The target is a bacterial transposase IS200-like domain-containing protein.

Target sequence: MPRYRRSFVPGGTYFFTVKTERNATIFNDGAVVGMLGDVLREARQRWPFGIPALVLLPDHLHSIWTLPAGDDAYSMRWGWIKKTFTARFLAAGGAELVTTESRRRNRRRGVWQRRFWEHTVKDEQDFEAYFDYIHWNPVKHGYVNCPADWPHSSFHRWVKRGVYPAHWGCSVQPPRVTSIGEVGE

Starting minibinder: MSLKDLFDDKGFTEEELEQYKNTPFFKYLMKQLKKQYEEAKERGEVTEQMEKNYNLAQKVAKKLKKE

Structure prediction before any mutation:
């Protein structure tokens, strides 16, 4: 599939997958999780956008964003987030996960994979599939038996708000998330 | 500050729901709030927060239809 670059409807709703370099499990460390949270909050202050869903796994995240009217600049936001997080992660003693060869050839900071995967959400049914996928994802990966048991997830907010029952998505009753297309994992 | 600040919310505000009203999220949200509310009501499990969120979402939906 060719690398995408498309005109997006301003004010769109987007699903993303963003991965660490070489699938490093840096988010097993609570201080590192907090650092990403701070960077995301700062990005939202500078360039407002909504985050209806986010799940953070040890080596990647999935999120749904809503951008404001007239705004389609999700690539700029991710660029800033990755760069700012990387600078803070390295300053706090975090390690780049690059080979010596990679450092010689590219002189790059190897905390994140350069690309992210994106899907523009079309309608309610499409939204539901990705929203459920995000919240079920820790169960899919085998980290927990129920979404309620994964702390780094928007699931808990939506239980409190009455969108999900607390027992939703446990491993013995998987949701219908396999009907969505690729998610960039 | 932490990642949980993105998820620690006690309920909807009218302003928040107004921001979503023209997105696929709002249609999904209205459907799910109704579904969960009605199912909880059948089991006698409706919480005060659940009812407040459902009622606020319905208020916003009525305003949208009048626009």
């Amino acid at each position: 599939m060719p690398r995408y670059r498309r005109s997006f409807v301003p004010g769109g709703t987007y699903f993303f997958t963003v991965k660490t370099e070489r699938n490093a499990t840096i988010f097993n460390d609570g201080a590192v999780v907090g650092m990403l949270g701070d960077v995301l909050r700062e990005a939202r202050q500078r360039w407002p956008f909504g985050i209806p869903a986010l799940v953070l796994l040890p080596d990647h995240l999935h999120s749904i964003w809503t951008l404001p009217a007239g705004d389609d600049a999700y690539s700029m936001r991710w660029g800033w987030i990755k760069k700012t997080f990387t600078a803070r992660f390295l300053a706090a003693g975090g390690a780049e996960l690059v080979t010596t060869e990679s450092r010689r050839r590219n002189r790059r900071r190897g905390v994140w994979q350069r690309r992210f995967w994106e899907h523009t959400v079309k309608d309610e049914q499409d939204f539901e599939a990705y929203f459920d996928y995000i919240h079920w994802n820790p169960v899919k990966h085998g980290y927990v038996n129920c979404p309620a048991d994964w702390p780094h997830s928007s699931f808990h907010r939506w239980v409190k708000r009455g969108v999900y029952p607390a027992h939703w998505g446990c491993s013995v009753q998987p949701p219908r998330v396999t009907s969505i297309g690729e998610v960039g994992e | 500050m932490s990642l949980k600040d993105l998820f620690d919310d006690k309920g909807f505000t009218e302003e928040e729901l107004e921001q979503y009203k023209n997105t696929p999220f709002f249609k999904y949200l209205m459907k799910q709030l109704k579904k969960q509310y009605e199912e909880a009501k059948e089991r006698g499990e409706v919480t005060e927060q659940m009812e407040k969120n459902y009622n606020l979402a319905q208020k916003v939906a009525k305003k949208l239809k009048k626009e």

All structures and effects on binding here are computed predictions, untested by experiment.

## Step 1: Two positive charges

The binder's Glu16 forms a salt bridge with target Arg161, and its Leu33 rests on target Gly162. What does p.Glu16Lys + p.Leu33Arg do?

The design ranks far lower than the start and has no reliable bound arrangement. Repulsion from Arg161 is a plausible cause.

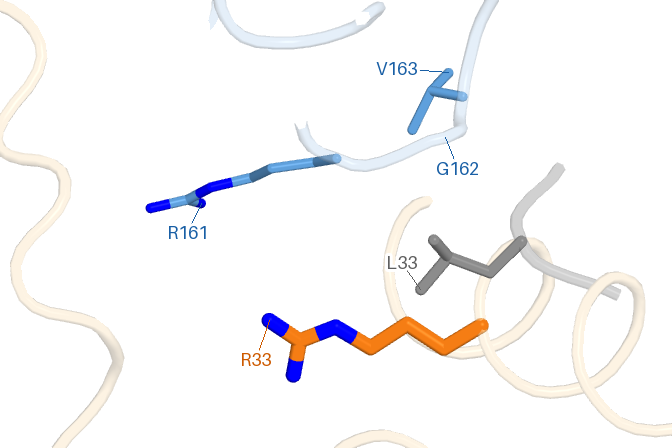
p.Leu33Arg near target Arg161, Gly162 and Val163, with the old side chain gray, the new orange and target residues blue. Each close-up shows one of several predicted models, with close polar atoms joined by dashes; the discussion ignores those that don't recur across predictions.

## Step 2: Positions 6 and 12

Binder Leu6 touches target Leu40 and Ile51, while loop residue Phe12 lies against target Trp158 and Arg161. How does p.Leu6Phe + p.Phe12Asn fare?

It ranks lower. Phe6 meets target Arg44, Ile51 and Leu54. Asn12 hydrogen-bonds to Arg161 but leaves Trp158, perhaps sacrificing useful aromatic packing.

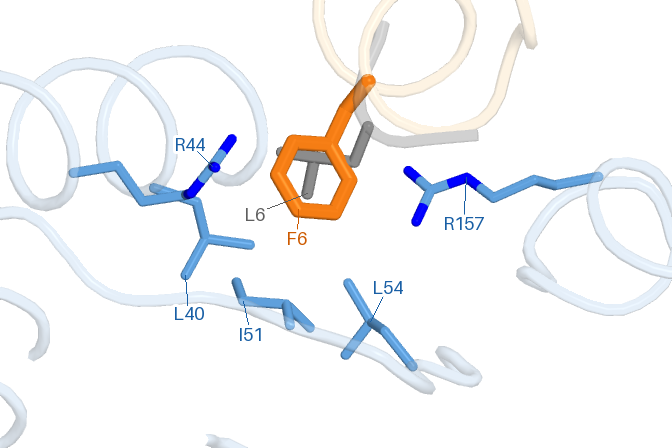
p.Leu6Phe beside target Leu40, Arg44, Ile51 and Leu54.

## Step 3: Positions 16 and 25

Phe25, in binder helix 3, nestles against target Pro52, Phe127 and Trp158. What about p.Glu16Asp + p.Phe25Arg, which also shortens the acid paired with target Arg161?

This pair ranks far lower. Asp16 loses the salt bridge, and Arg25 keeps only Pro52 and Phe127. A charge in this hydrophobic patch is probably costly.

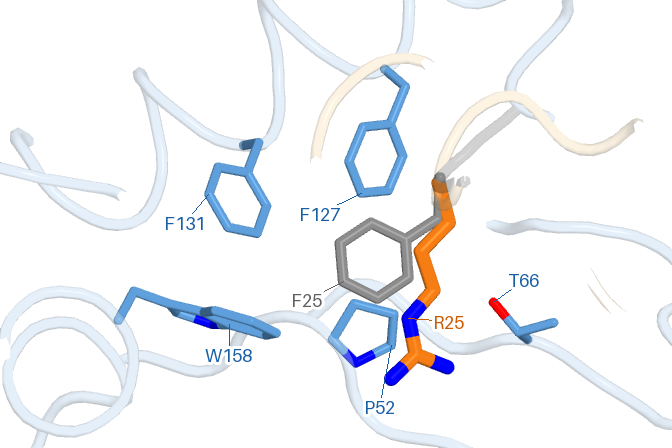
p.Phe25Arg among target Pro52, Phe127 and Trp158.

## Step 4: A ring at 32

Gln32, also in helix 3, touches target Val163. How does p.Gln32Tyr compare?

It ranks lower. Tyr32 hydrogen-bonds to the target backbone at Gly162 and Val163, but binder Gln36 loses Val163 and binder Asn53 loses its bond to target Arg161. The ring may unsettle its neighbors.

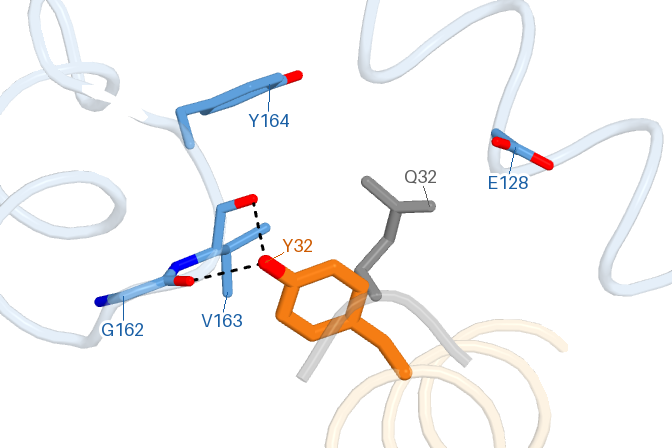
p.Gln32Tyr beside target Gly162 and Val163.

## Step 5: Positions 7 and 36

Phe7 in binder helix 1 contacts target Leu54, Ser154 and Arg157; Gln36 contacts target Gly162 and Val163. What follows from p.Phe7Glu + p.Gln36Trp?

A lower rank. Trp36 spreads across target Val163 to Pro165, while Glu7 trades the ring's contacts for a backbone hydrogen bond to target Lys160. Rearranged packing along helix 1 may outweigh the gains.

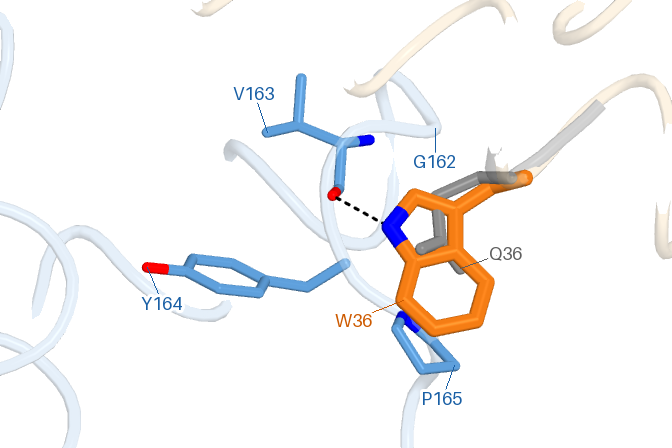
p.Gln36Trp beside target Val163, Tyr164 and Pro165.

## Step 6: Moving a charge in helix 2

Binder Tyr20 grazes target Thr66, and Glu16 pairs with target Arg161. Does p.Glu16Met + p.Tyr20Glu matter?

The rank barely moves. Met16 only brushes Arg161, while Glu20 hydrogen-bonds to Thr66. The salt bridge seems dispensable, or else new contacts compensate.

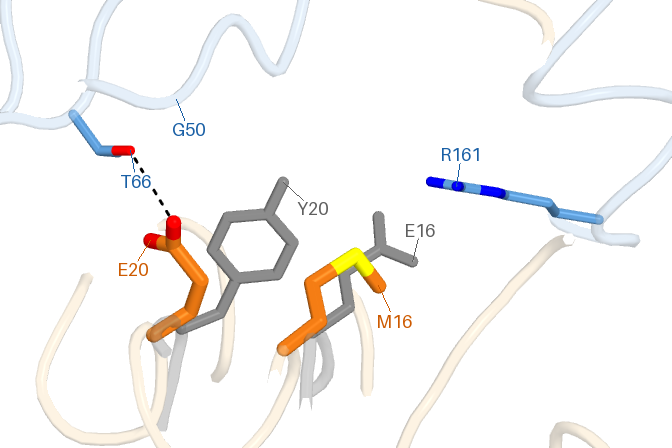
p.Glu16Met + p.Tyr20Glu with target Thr66 and Arg161.

## Step 7: The middle of helix 3

Binder Tyr28 sits against target Phe127, Glu128, Phe131 and Val163, and Lys31 pairs with target Glu124 and Glu128. What happens with p.Tyr28Lys + p.Lys31Asn?

The variant ranks far lower, and its placement is uncertain. Removing aromatic packing and salt bridges together probably costs too much, though their shares cannot be separated.

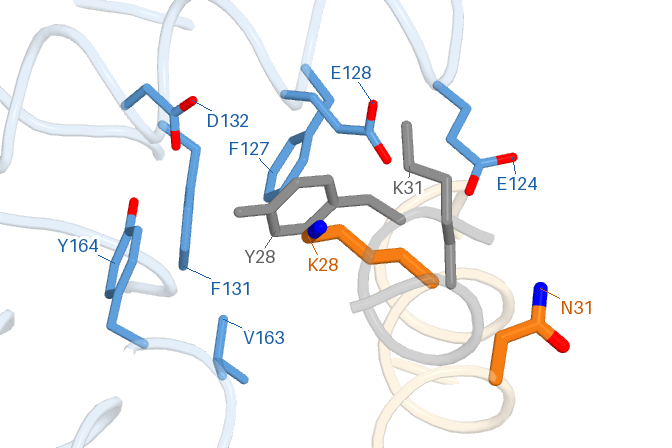
p.Tyr28Lys + p.Lys31Asn near target Glu124, Phe127, Glu128 and Phe131.

## Step 8: Positions 6 and 32

With Leu6 on target Leu40 and Ile51, and Gln32 on target Val163, where does p.Leu6Phe + p.Gln32Glu land?

Lower than the running best. Phe6 adds target Arg44. Glu32 forms a salt bridge with target Arg176 but approaches target Glu128, which may repel it. Phe6, shared with step 2, is also suspect.

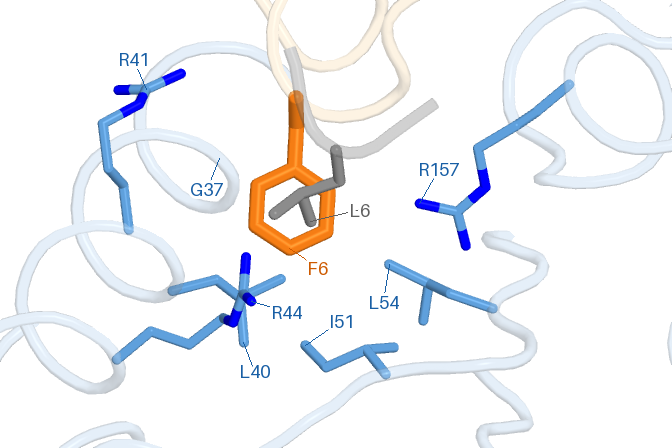
p.Leu6Phe among target Leu40, Arg44 and Ile51.

## Step 9: Alanine at 29

Leu29 in binder helix 3 skims target Trp158 and Val163. What does p.Leu29Ala change?

The design ranks about level. Ala29 still skims Val163, suggesting that the leucine contributes little here.

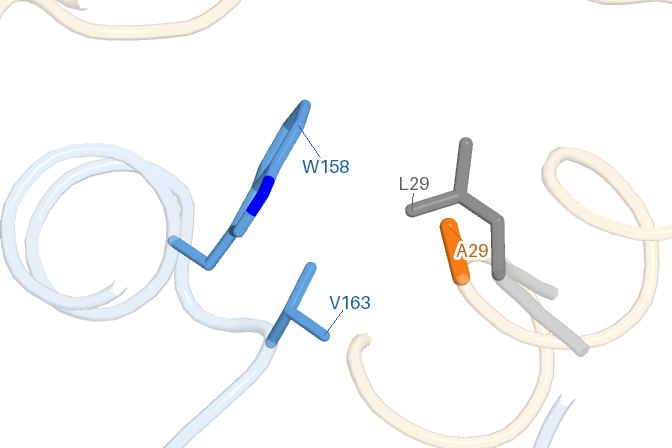
p.Leu29Ala near target Trp158 and Val163.

## Step 10: Neighbors in helix 1

Leu6 and Phe7 together cover target Leu40, Ile51, Leu54, Ser154 and Arg157. How does p.Leu6Glu + p.Phe7His turn out?

It ranks about the same. Glu6 has no lasting contact, and the His7 backbone bonds to target Arg161. A new salt bridge from binder Asp5 to target Arg44 may help offset the lost packing.

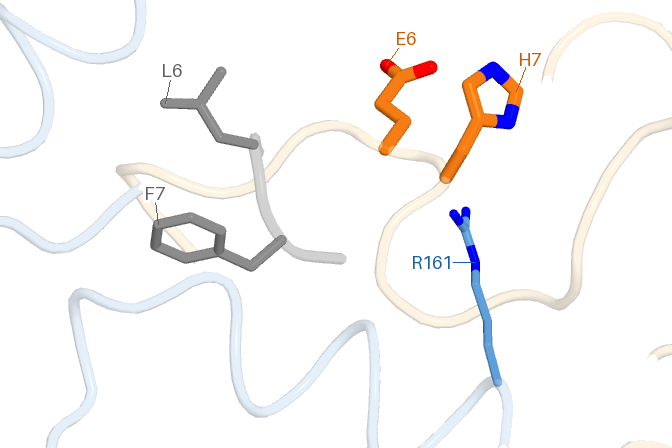
p.Leu6Glu + p.Phe7His near target Arg161, with the old binder overlaid on the new pose.

## Step 11: An acid in helix 4

Binder Asn53 hydrogen-bonds to the backbone of target Arg161. What comes of p.Asn53Glu?

Roughly a tie. Glu53 forms a salt bridge with Arg161 as binder Glu16 loses its own, apparently an even exchange.

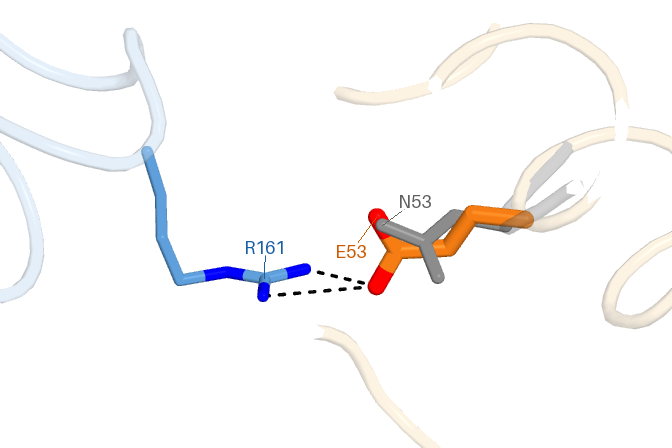
p.Asn53Glu beside target Arg161, with the old binder overlaid.

## Step 12: Positions 7 and 50

Phe7 lies on target Leu54, Ser154 and Arg157, whereas binder Met50 has no stable target contact. What about p.Phe7Lys + p.Met50Gln?

The ranking holds about steady. Gln50 stays clear, while Lys7 bonds to the backbone of target Pro151 and touches target His156, possibly replacing the ring's contribution.

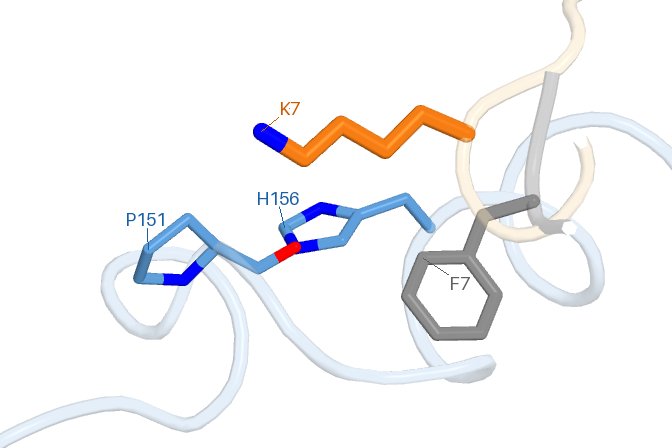
p.Phe7Lys beside target Pro151 and His156, with the old binder overlaid.

## Step 13: Positions 11 and 25

Binder loop residue Gly11 brushes target Arg161, and Phe25 contacts target Pro52, Phe127 and Trp158. How does p.Gly11Thr + p.Phe25Val fare?

It ranks higher and becomes the running best. Val25 keeps Pro52 and Phe127. Thr11 only brushes Arg161, but binder Asp9 gains bonds to target Arg157 and Arg161. Threonine may steady the loop, or valine may fit more easily.

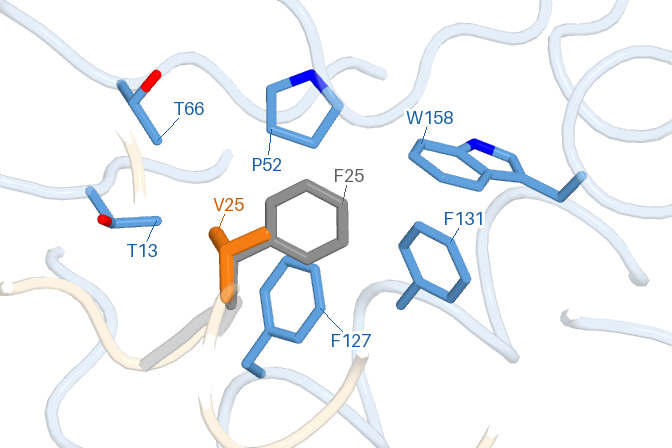
p.Phe25Val among target Pro52, Phe127 and Trp158.

## Step 14: Positions 12 and 31

Phe12 rests on target Trp158 and Arg161, and Lys31 bridges target Glu124 and Glu128. What does p.Phe12Glu + p.Lys31Asn do?

The result ranks lower. Glu12 hardly reaches Arg161, and Asn31 offers just a hydrogen bond to Glu124. Lost packing and lost charge pairing could both contribute.

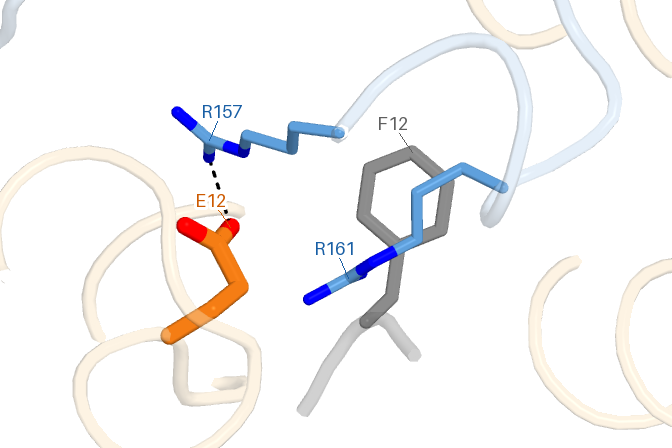
p.Phe12Glu near target Arg157 and Arg161, with the old binder overlaid.

## Step 15: Leucine at 19

Gln19 in binder helix 2 makes no consistent target contact. Does p.Gln19Leu make a difference?

Yes: it ranks higher and is carried forward. Leu19 settles against target Thr66 and Pro68, probably extending the nonpolar interface.

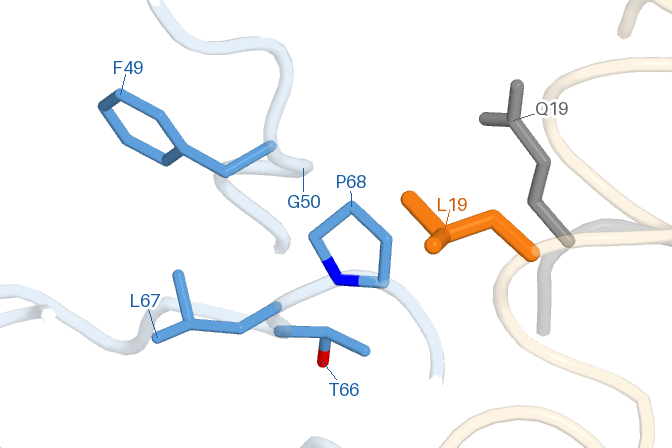
p.Gln19Leu beside target Thr66 and Pro68.

## Step 16: Glutamine at 4

Lys4 in binder helix 1 grazes target Pro151. Where does p.Lys4Gln land?

About level, so it is not kept. Gln4 hydrogen-bonds to the target backbone at Pro151 and Ser153, perhaps merely replacing bonds to water.

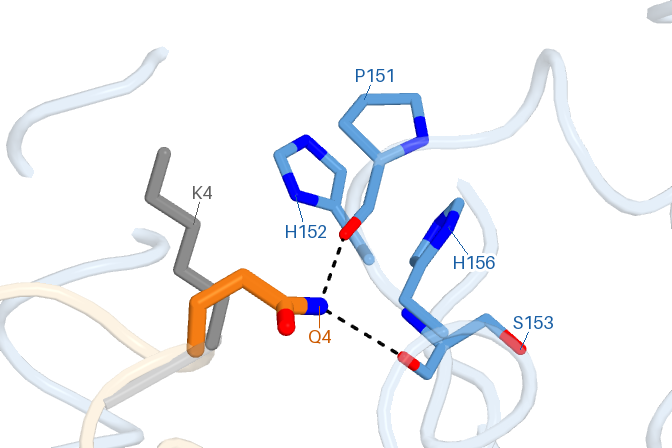
p.Lys4Gln beside target Pro151 and Ser153.

## Step 17: Two ring swaps

Phe7 now touches target Ile51, Leu54, Ser154 and Arg157, and Tyr20 touches target Pro52 and Thr66. How does p.Phe7Trp + p.Tyr20His compare?

It ranks lower. His20 adds a hydrogen bond to Thr66, and Trp7 trades Ile51 for target Ser153. Binder Leu3 loses Leu54 and binder Asp9 loses its Arg157 salt bridge, suggesting crowding by the larger ring.

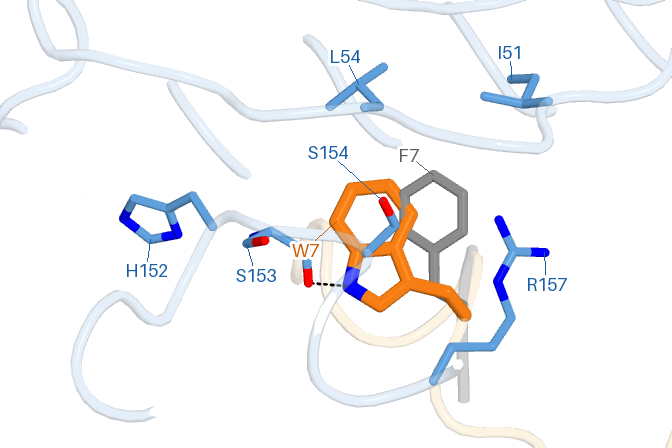
p.Phe7Trp among target Leu54, Ser153, Ser154 and Arg157.

## Step 18: Positions 10 and 49

Binder Lys10, in the loop, leans on target Lys160, which Gln49 in binder helix 4 only grazes. What happens with p.Lys10Pro + p.Gln49Asp?

The pair ranks higher and is kept. Both new residues touch the target only lightly, and binder Asn53 regains its bond to the backbone of target Arg161. Proline may stiffen the loop, and a more negative binder may suit Lys160.

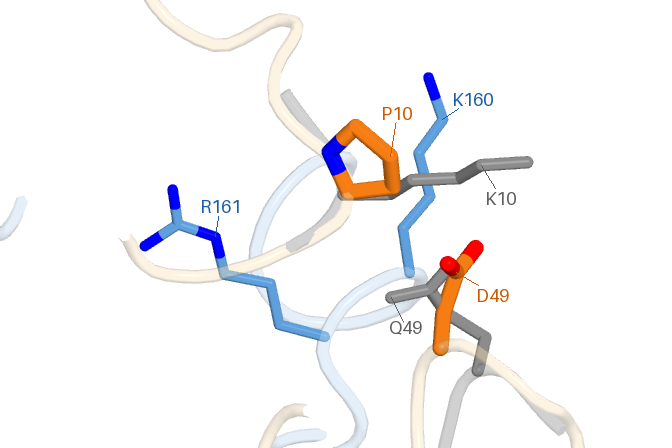
p.Lys10Pro + p.Gln49Asp near target Lys160 and Arg161.

## What the predictions favor

The best design carries p.Lys10Pro + p.Gly11Thr + p.Gln19Leu + p.Phe25Val + p.Gln49Asp. It ranks far higher than the start, with a confidently predicted interface.

Final sequence: MSLKDLFDDPTFTEEELELYKNTPVFKYLMKQLKKQYEEAKERGEVTEDMEKNYNLAQKVAKKLKKE

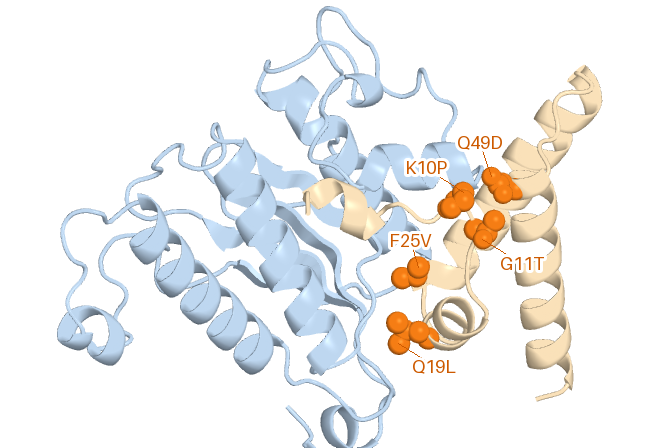
The final complex, with the target pale blue, the binder pale orange and mutated side chains as orange spheres.

The predictions favor a hydrophobic center: a compact nonpolar residue at binder position 25 against target Pro52 and Phe127, an aromatic at 28 against target Phe127 and Phe131, and another at 12 against target Trp158. Leucine at 19, reaching target Thr66 and Pro68, is the only gain traced to a single mutation.

Around this center, they favor lysine at 31 facing target Glu124 and Glu128, and acids and hydrogen-bond partners facing target Arg157, Lys160 and Arg161, with proline and threonine in the nearby loop. Binder Leu3, Leu6 and Phe7 add packing, although positions 6 and 7 tolerate some polar replacements.

Designs rank lower with positive charge at 25, at 28, or at 16 and 33 together, with polar residues at 12, with bulkier rings at 6 or 7, or with tyrosine or glutamate at 32. Most of these warnings come from paired mutations, so the blame is uncertain. Extra hydrogen bonds alone do not reliably improve predicted binding.